Q: The target is a ricin B lectin domain-containing protein from Rhizoctonia solani, with this sequence: MSIESGNYRITNVRFANLAFLADGDQSTPITADNNGGRDGEVWILSKQGNGKYNITNKAYQNAAWSSRPTAGQDVLVKSSGIQWDILETNNKAEYTINPYNDTDLYWSLSDNQVGTAVTLVKAATSDKKVHWKFEKA

The starting design is a 77-residue minibinder: DFERLRREALRALREVARGLRSVRGAGPFIRRRRRKRRRVERATSVRELEEVLFQIRALGHQVAAEARRQRRAAEAQ

The predicted pose of the binder on its target:
């Protein structure tokens, strides 16, 4: 099921940490953190006319961005961002997030630690490390 | 108080610098630390110091996470 535009916390299914933005600088990486009730944990999803999403941080207004579809790259933020596909997996209410024009590189966490960068990885869509839940904030 | 938070922020900045010694290709982190240091130096309120101290601590966690990632990659060789 497609995610409606709105404000969400985005939580990794495998590790339970959420996608977090620590400051308003350009090119700050999106990283894992615990739920602390802060606006840096909240992402504004804006569904575009082509069905893709802008993903903007509520606290700082910078948007999720990647320079190219290369495995291992951190997902960063920029003032303009890029478009992302958000697609439901075979597991209900669990989604993958991939950059526009790339269907096999996904937002991933590699461990359960605070500060771990969200990175683009090549993975099977069954891999829980690339599954995310979107909870209304 | 303002002076206590300023000392804590400066200490946290030193801890980040210490962590960066374990990270290859640390340029982006070094630039981020420099920006945070300038924010501490320019701060005029408790609120501003609390905000930047939080951000410095977050940066420290990110440096530590990158160091772990680099160690795991080296050990897998």
């Amino acid at each position: 099921m497609s995610i409606e535009s709105g404000n969400y916390r985005i939580t990794n299914v495998r590790f339970a940490n959420l996608a977090f933005l620590a400051d308003g600088d350009q090119s700050t990486p999106i990283t894992a953190d615990n739920n602390g009730g802060r606006d840096g944990e909240v992402w504004i999803l804006s569904k575009q006319g082509n069905g893709k999403y802008n993903i903007t941080n509520k606290a700082y207004q910078n948007a999720a961005w990647s320079s190219r579809p290369t495995a291992g790259q951190d997902v960063l933020v920029k003032s303009s961002g890029i478009q992302w596909d958000i697609l439901e997996t075979n597991n209900k209410a669990e989604y993958t997030i991939n950059p526009y024009n790339d269907t096999d590189l996904y937002w991933s966490l590699s461990d359960n630690q605070v500060g771990t960068a969200v990175t683009l990885v090549k993975a099977a869509t069954s891999d829980k490390k690339v599954h995310w839940k979107f909870e209304k904030a | 108080d303002f002076e206590r938070l300023r000392r804590e922020a400066l200490r946290a900045l030193r801890e980040v610098a210490r962590g960066l010694r374990s990270v290859r290709g640390a340029g982006p982190f070094i630039r981020r630390r420099r920006r945070k240091r300038r924010r501490v130096e320019r701060a005029t309120s408790v609120r501003e110091l609390e905000e930047v101290l939080f951000q410095i601590r977050a940066l420290g966690h990110q440096v530590a996470a990158e160091a772990r990632r680099q160690r795991r990659a080296a050990e897998a060789q």

How does it sit?

A: From binder helix 2, R32, R35 and K36 form salt bridges with the target's D23 and D25 loop. On helix 3, F54 packs against target F20 and R38, while Q55 touches target D23 and hydrogen-bonds to Y60. Further along, binder H61, Q62, A65 and R68 meet target T31 and the loop from Q113 to T116, and binder R72 pairs with target D111. All structures and effects here come from computer predictions of the interface, not from measurements.

Q: What does E8Q+F29E do?

A: The predicted effect is positive. Neither position, in helices 1 and 2 respectively, touches the target steadily before or after. Binder Q62 trades target T31 and G115 for P29, but the contacts don't explain the gain. This design becomes the template, the best so far, on which further edits are made.

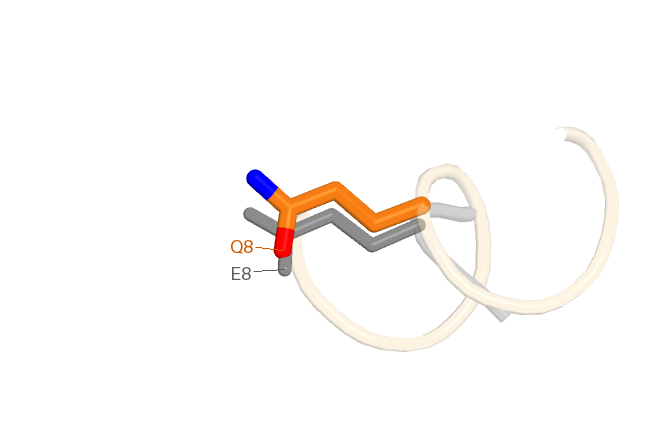
E8Q is shown with no target residue near enough to draw; close-ups use gray for the old side chain, orange for the new and blue for the target. Throughout, dashed lines are the polar contacts of just the one model drawn; the text follows the consensus of the predictions, so the two can differ.

Q: And R32S+Q55S+R68F?

A: The predicted effect is strongly negative, and the binder has no reliable placement. In the template, R32 pairs with target D23 and rests on D25 and T28, Q55 bonds to target Y60, and R68 touches target Q113. Serines are probably too short to replace the first two.

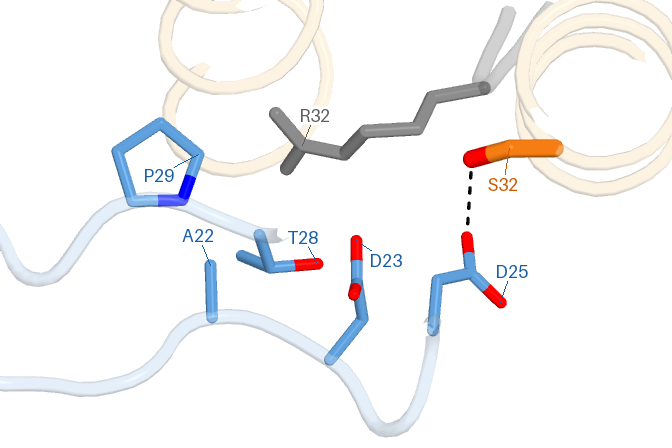
R32S is shown near target D23, D25 and T28.

Q: What about R32V+K36E+Q55F?

A: This has a large negative predicted effect, with no dependable pose. Valine removes a positive charge, glutamate puts a negative one by target D23 and D25, and phenylalanine cannot hydrogen-bond to target Y60. Charge repulsion may contribute.

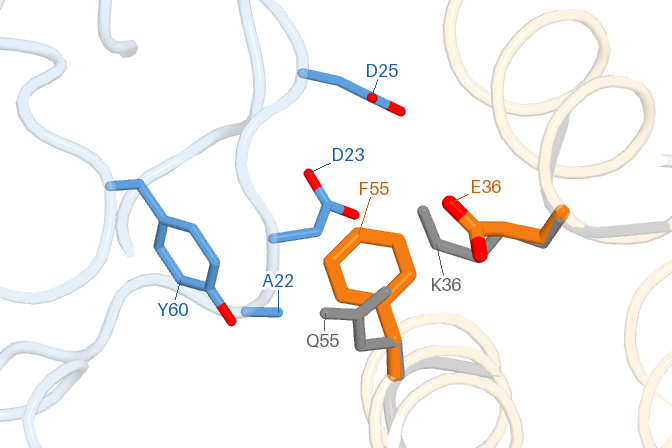
Q55F and K36E are overlaid on the template's pose near target D23, D25 and Y60.

Q: How does R35H+A58L+H61L fare?

A: Its predicted effect is sharply negative. H35 only grazes target D25, where arginine made a salt bridge. On helix 3, L58 gains packing against target F20 and A22, but binder F54 loses F20, and L61 merely brushes target V114 and G115. The new hydrophobic contact apparently cannot offset the losses.

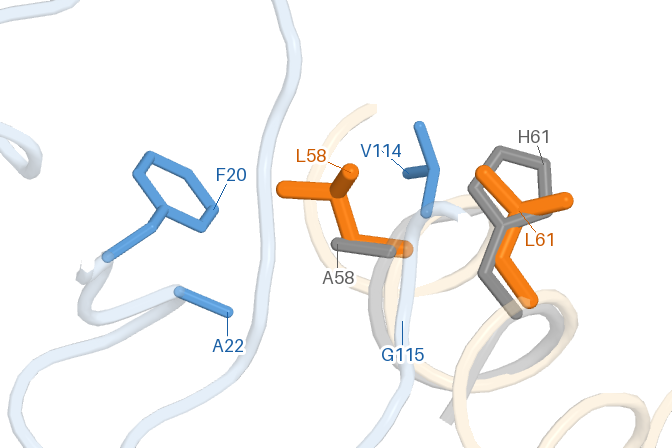
A58L and H61L are shown with target F20, A22, V114 and G115.

Q: What happens with R35P+F54M+R68A?

A: The predicted effect is very negative, and the pose is uncertain. Proline gives up the salt bridge to target D25 and may distort helix 2. The side chains resting on target F20, R38 and Q113 also change, so the cause is unresolved.

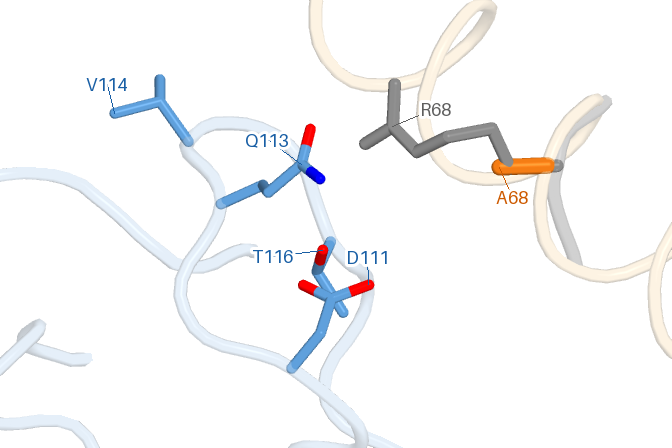
R68A is overlaid on the template's pose near target Q113 and V114.

Q: And R39K+H61A+Q62H?

A: Here the predicted effect is positive. Position 39 has no steady contact either way, and little A61 still packs on target V114. H62 keeps target P29, adds T31 and hydrogen-bonds to the G115 backbone. A ring that both packs and bonds plausibly suits this spot, though no edit is isolated. The template takes all three.

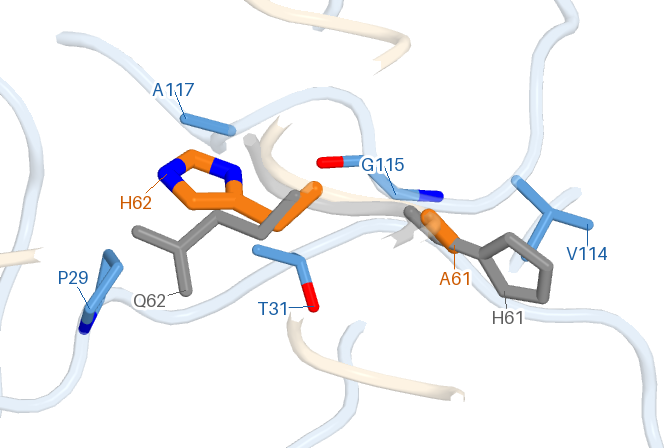
Q62H and H61A are shown with target P29, T31, V114 and G115.

Q: What does R24P+Q55M+A65R do?

A: It is strongly negative in the predictions, which settle on no clear pose. R24, in a binder loop, has no steady contact, and methionine removes the amide beside target D23. A65 lies against target G115 and T116, where arginine may not fit.

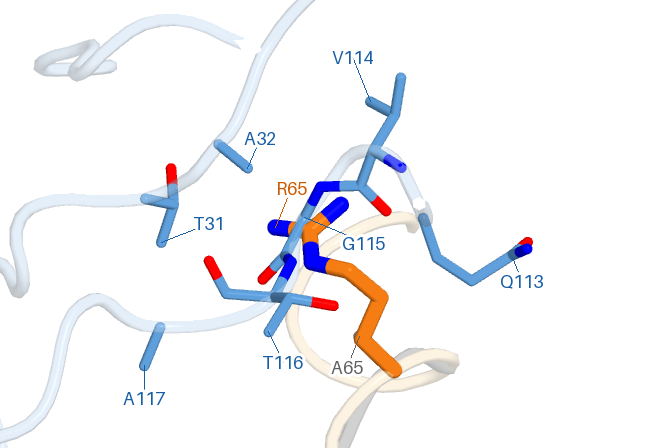
A65R is overlaid on the template's pose near target G115 and T116.

Q: How about R32M+F54L+A61V?

A: A large negative effect is predicted, without a trustworthy pose. Methionine is long but has no charge for target D23. Leucine and valine also reshape the surfaces facing target F20 and V114.

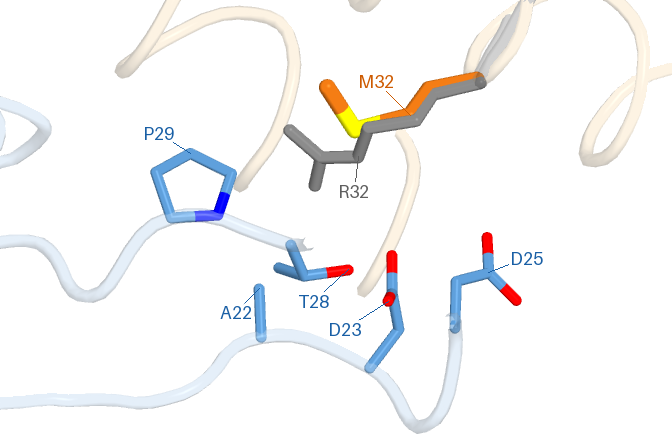
R32M is overlaid on the template's pose near target D23 and D25.

Q: And R32L+F54M?

A: The predicted effect is again heavily negative, with the placement in doubt. Leucine cannot pair with target D23, and methionine replaces the ring lying on target F20 and R38. Either could matter.

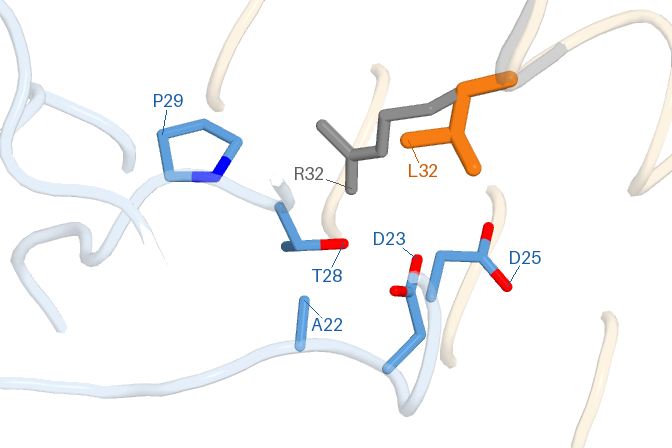
R32L is overlaid on the template's pose near target D23 and D25.

Q: What comes of K36F+H62Q?

A: A strongly negative predicted effect, and no convincing pose. Phenylalanine forfeits the salt bridges to target D23 and D25, while glutamine replaces the ring bonded to target G115. Earlier templates hold a pose with Q62, which points toward K36F.

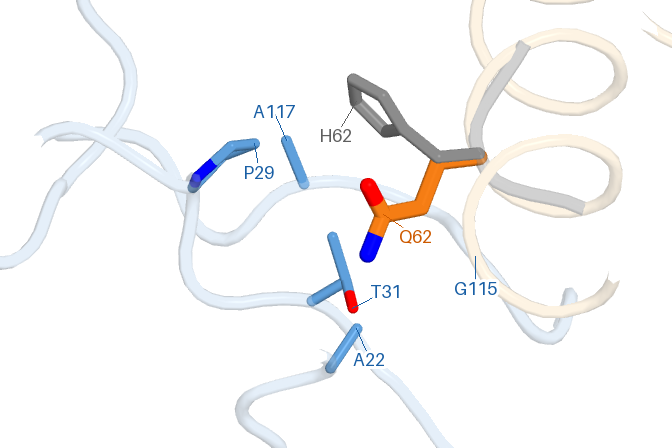
H62Q is overlaid on the template's pose near target P29, T31 and G115.

Q: What about F54D+R68S?

A: The predicted effect is positive. D54 gives up packing on target F20 and R38 and has no steady partner, while S68 only brushes target Q113. Lost contacts don't explain a gain, but they suggest that neither large side chain is essential. Both edits join the template.

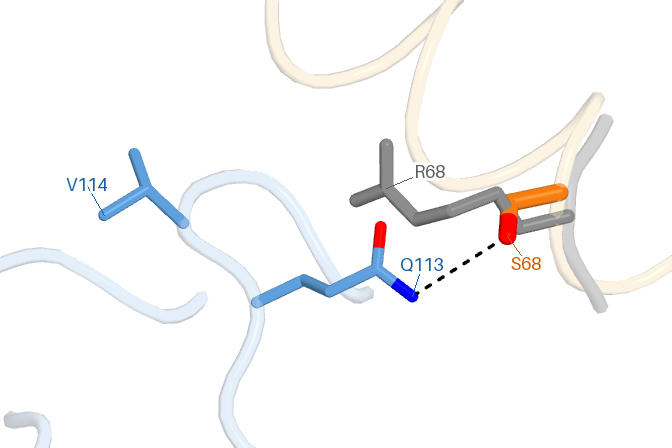
R68S is shown beside target Q113 and V114.

Q: How does H62W+A65S do?

A: The predictions show a large negative effect. W62 keeps target P29 but loses T31 and the bond to the G115 backbone. S65 swaps packing on target G115 for a hydrogen bond to T116, and binder Q55 loses its bond to target Y60. The bulkier ring may push helix 3 out of position.

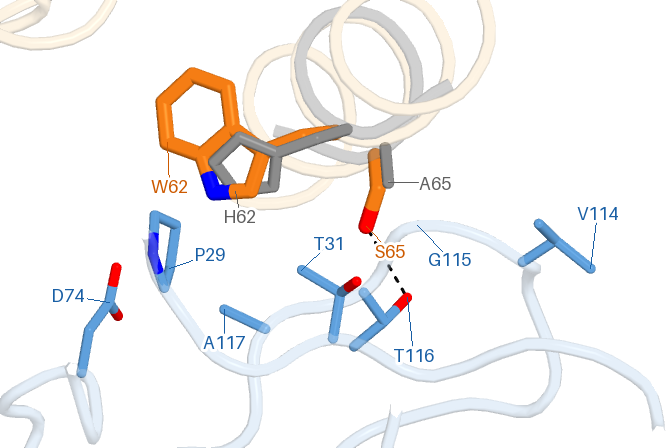
H62W and A65S are shown with target P29, T31, G115 and T116.

Q: And K36Q+S68M?

A: Strongly negative is the predicted effect, and the pose is unresolved. Glutamine is polar but cannot form salt bridges with target D23 and D25. Since S68 hardly reaches target Q113, the lost charge is the likelier cause.

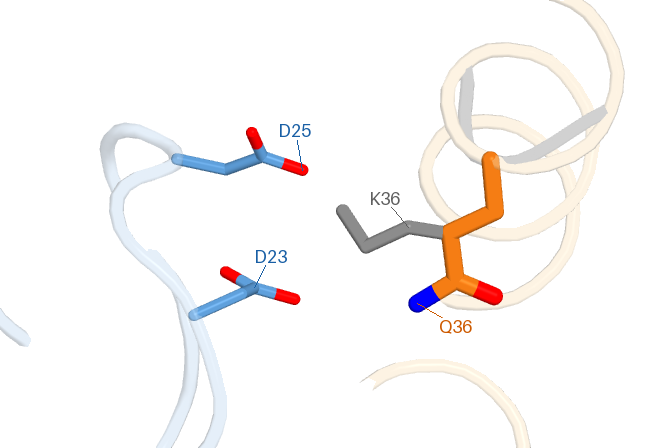
K36Q is overlaid on the template's pose near target D23 and D25.

Q: What does Q55D+A61Y do?

A: Its predicted effect is very negative, with no secure placement. Aspartate shortens the side chain that bonds to target Y60 and brings negative charge next to D23. Tyrosine may also crowd target V114.

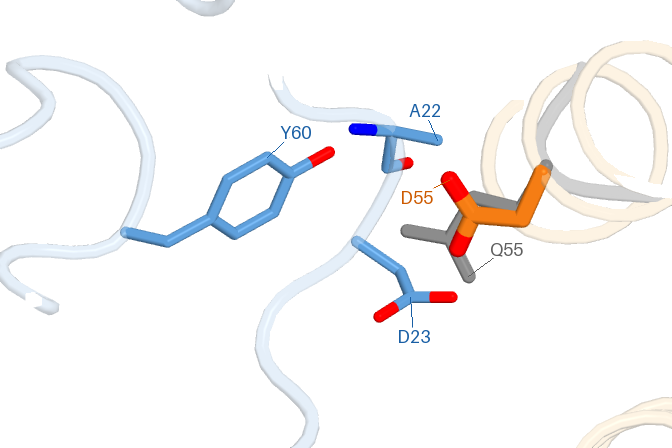
Q55D is overlaid on the template's pose near target D23 and Y60.

Q: How about R32N+Q55Y?

A: A large negative effect is predicted, and no firm pose emerges. Both new residues can hydrogen-bond, but asparagine lacks the charge and reach for target D23, and tyrosine may be too bulky beside Y60.

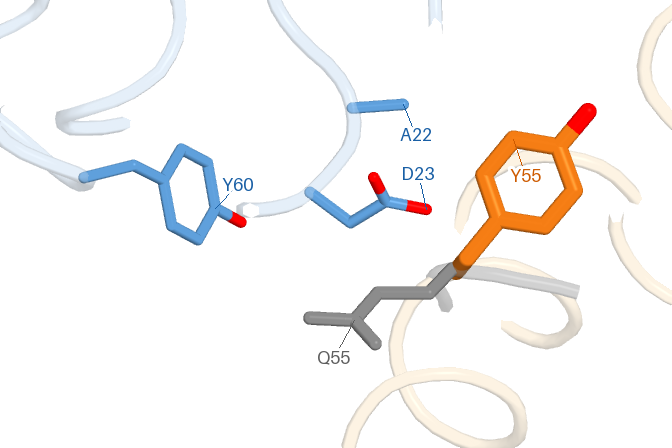
Q55Y is shown with target A22, D23 and Y60.

Q: And R32F+K36R+A58L?

A: The predicted effect is steeply negative, leaving the pose uncertain. R36 keeps a positive charge for the target's aspartates, but F32 cannot pair with D23. Leucine adds bulk where A58 skims target F20 and A22. The merit of K36R alone remains unknown.

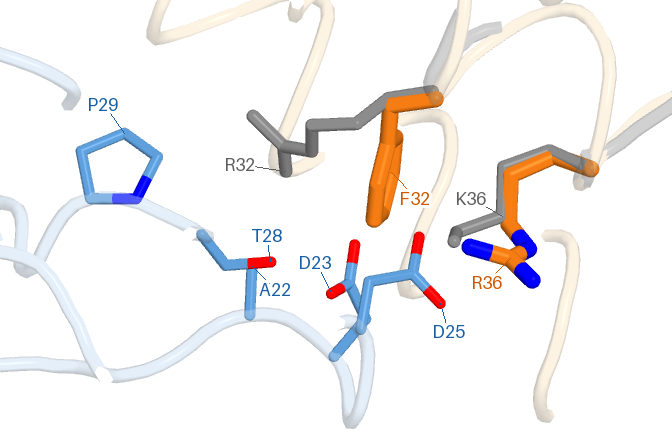
R32F and K36R are overlaid on the template's pose near target D23, D25 and T28.

Q: What happens with R32H+R35A?

A: This gives a strongly negative predicted effect and no reliable pose. Histidine is mostly neutral and alanine is tiny, so neither is likely to replace the arginines paired with target D23 and D25.

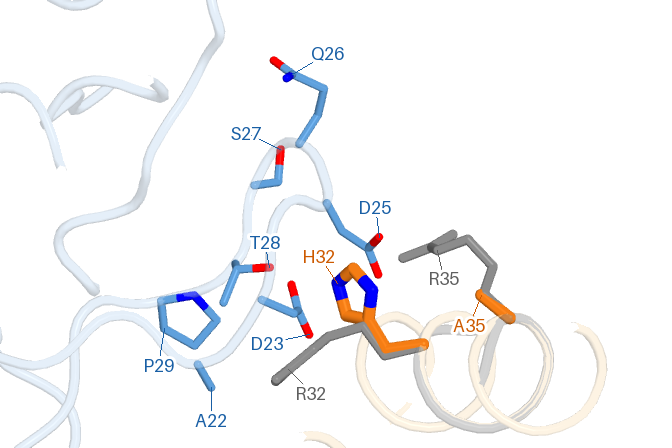
R32H and R35A are overlaid on the template's pose near target D23 and D25.

Q: What about R32Y+S68H?

A: The predicted effect is heavily negative, with the placement unsettled. S68 has only a faint contact with target Q113 to lose, so suspicion falls on tyrosine, which cannot form a salt bridge with target D23.

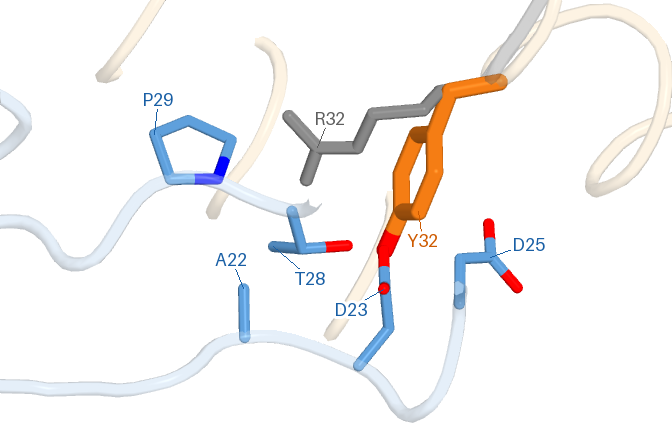
R32Y is overlaid on the template's pose near target D23 and D25.

Q: And R35L+K36M?

A: It has a large negative predicted effect and no dependable pose. Both side chains offer hydrocarbon for packing but no charge for target D23 and D25, suggesting that packing alone cannot hold this loop.

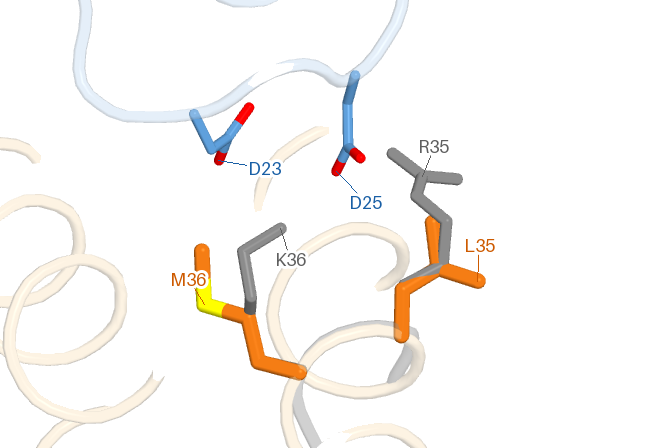
R35L and K36M are overlaid on the template's pose near target D23 and D25.

Q: Which design is best overall?

A: The template carrying E8Q+F29E+R39K+F54D+H61A+Q62H+R68S. Its predicted effect relative to the start is strongly positive, and its modelled interface is confident. Its sequence is: DFERLRRQALRALREVARGLRSVRGAGPEIRRRRRKRRKVERATSVRELEEVLDQIRALGAHVAAEASRQRRAAEAQ

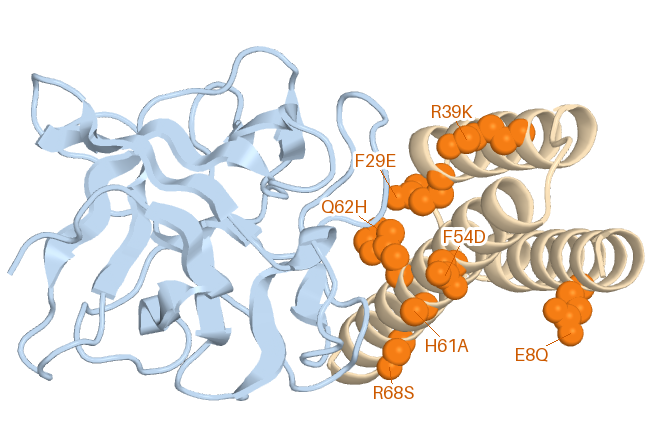
The final complex has the target in pale blue, the binder in pale orange and side chains changed from the start as orange spheres.

Q: What does this target want from a binder?

A: The predictions favor long, positively charged side chains at binder positions 32, 35 and 36, facing target D23 and D25, and the neutral amide of Q55 beside target D23 and Y60. Every design altering one of these fares far worse, although always with other edits present.

Further along helix 3, they favor H62, which packs on target P29 and T31 and bonds to the G115 backbone, with small alanines at 61 and 65 against target V114 and G115. Binder R72 pairs with target D111, but its importance is untested. Positions 54 and 68 appear not to need large side chains.

The predictions argue against neutral or acidic replacements in the basic cluster, proline within that helix and, more tentatively, added bulk at binder positions 58, 61, 62 and 65.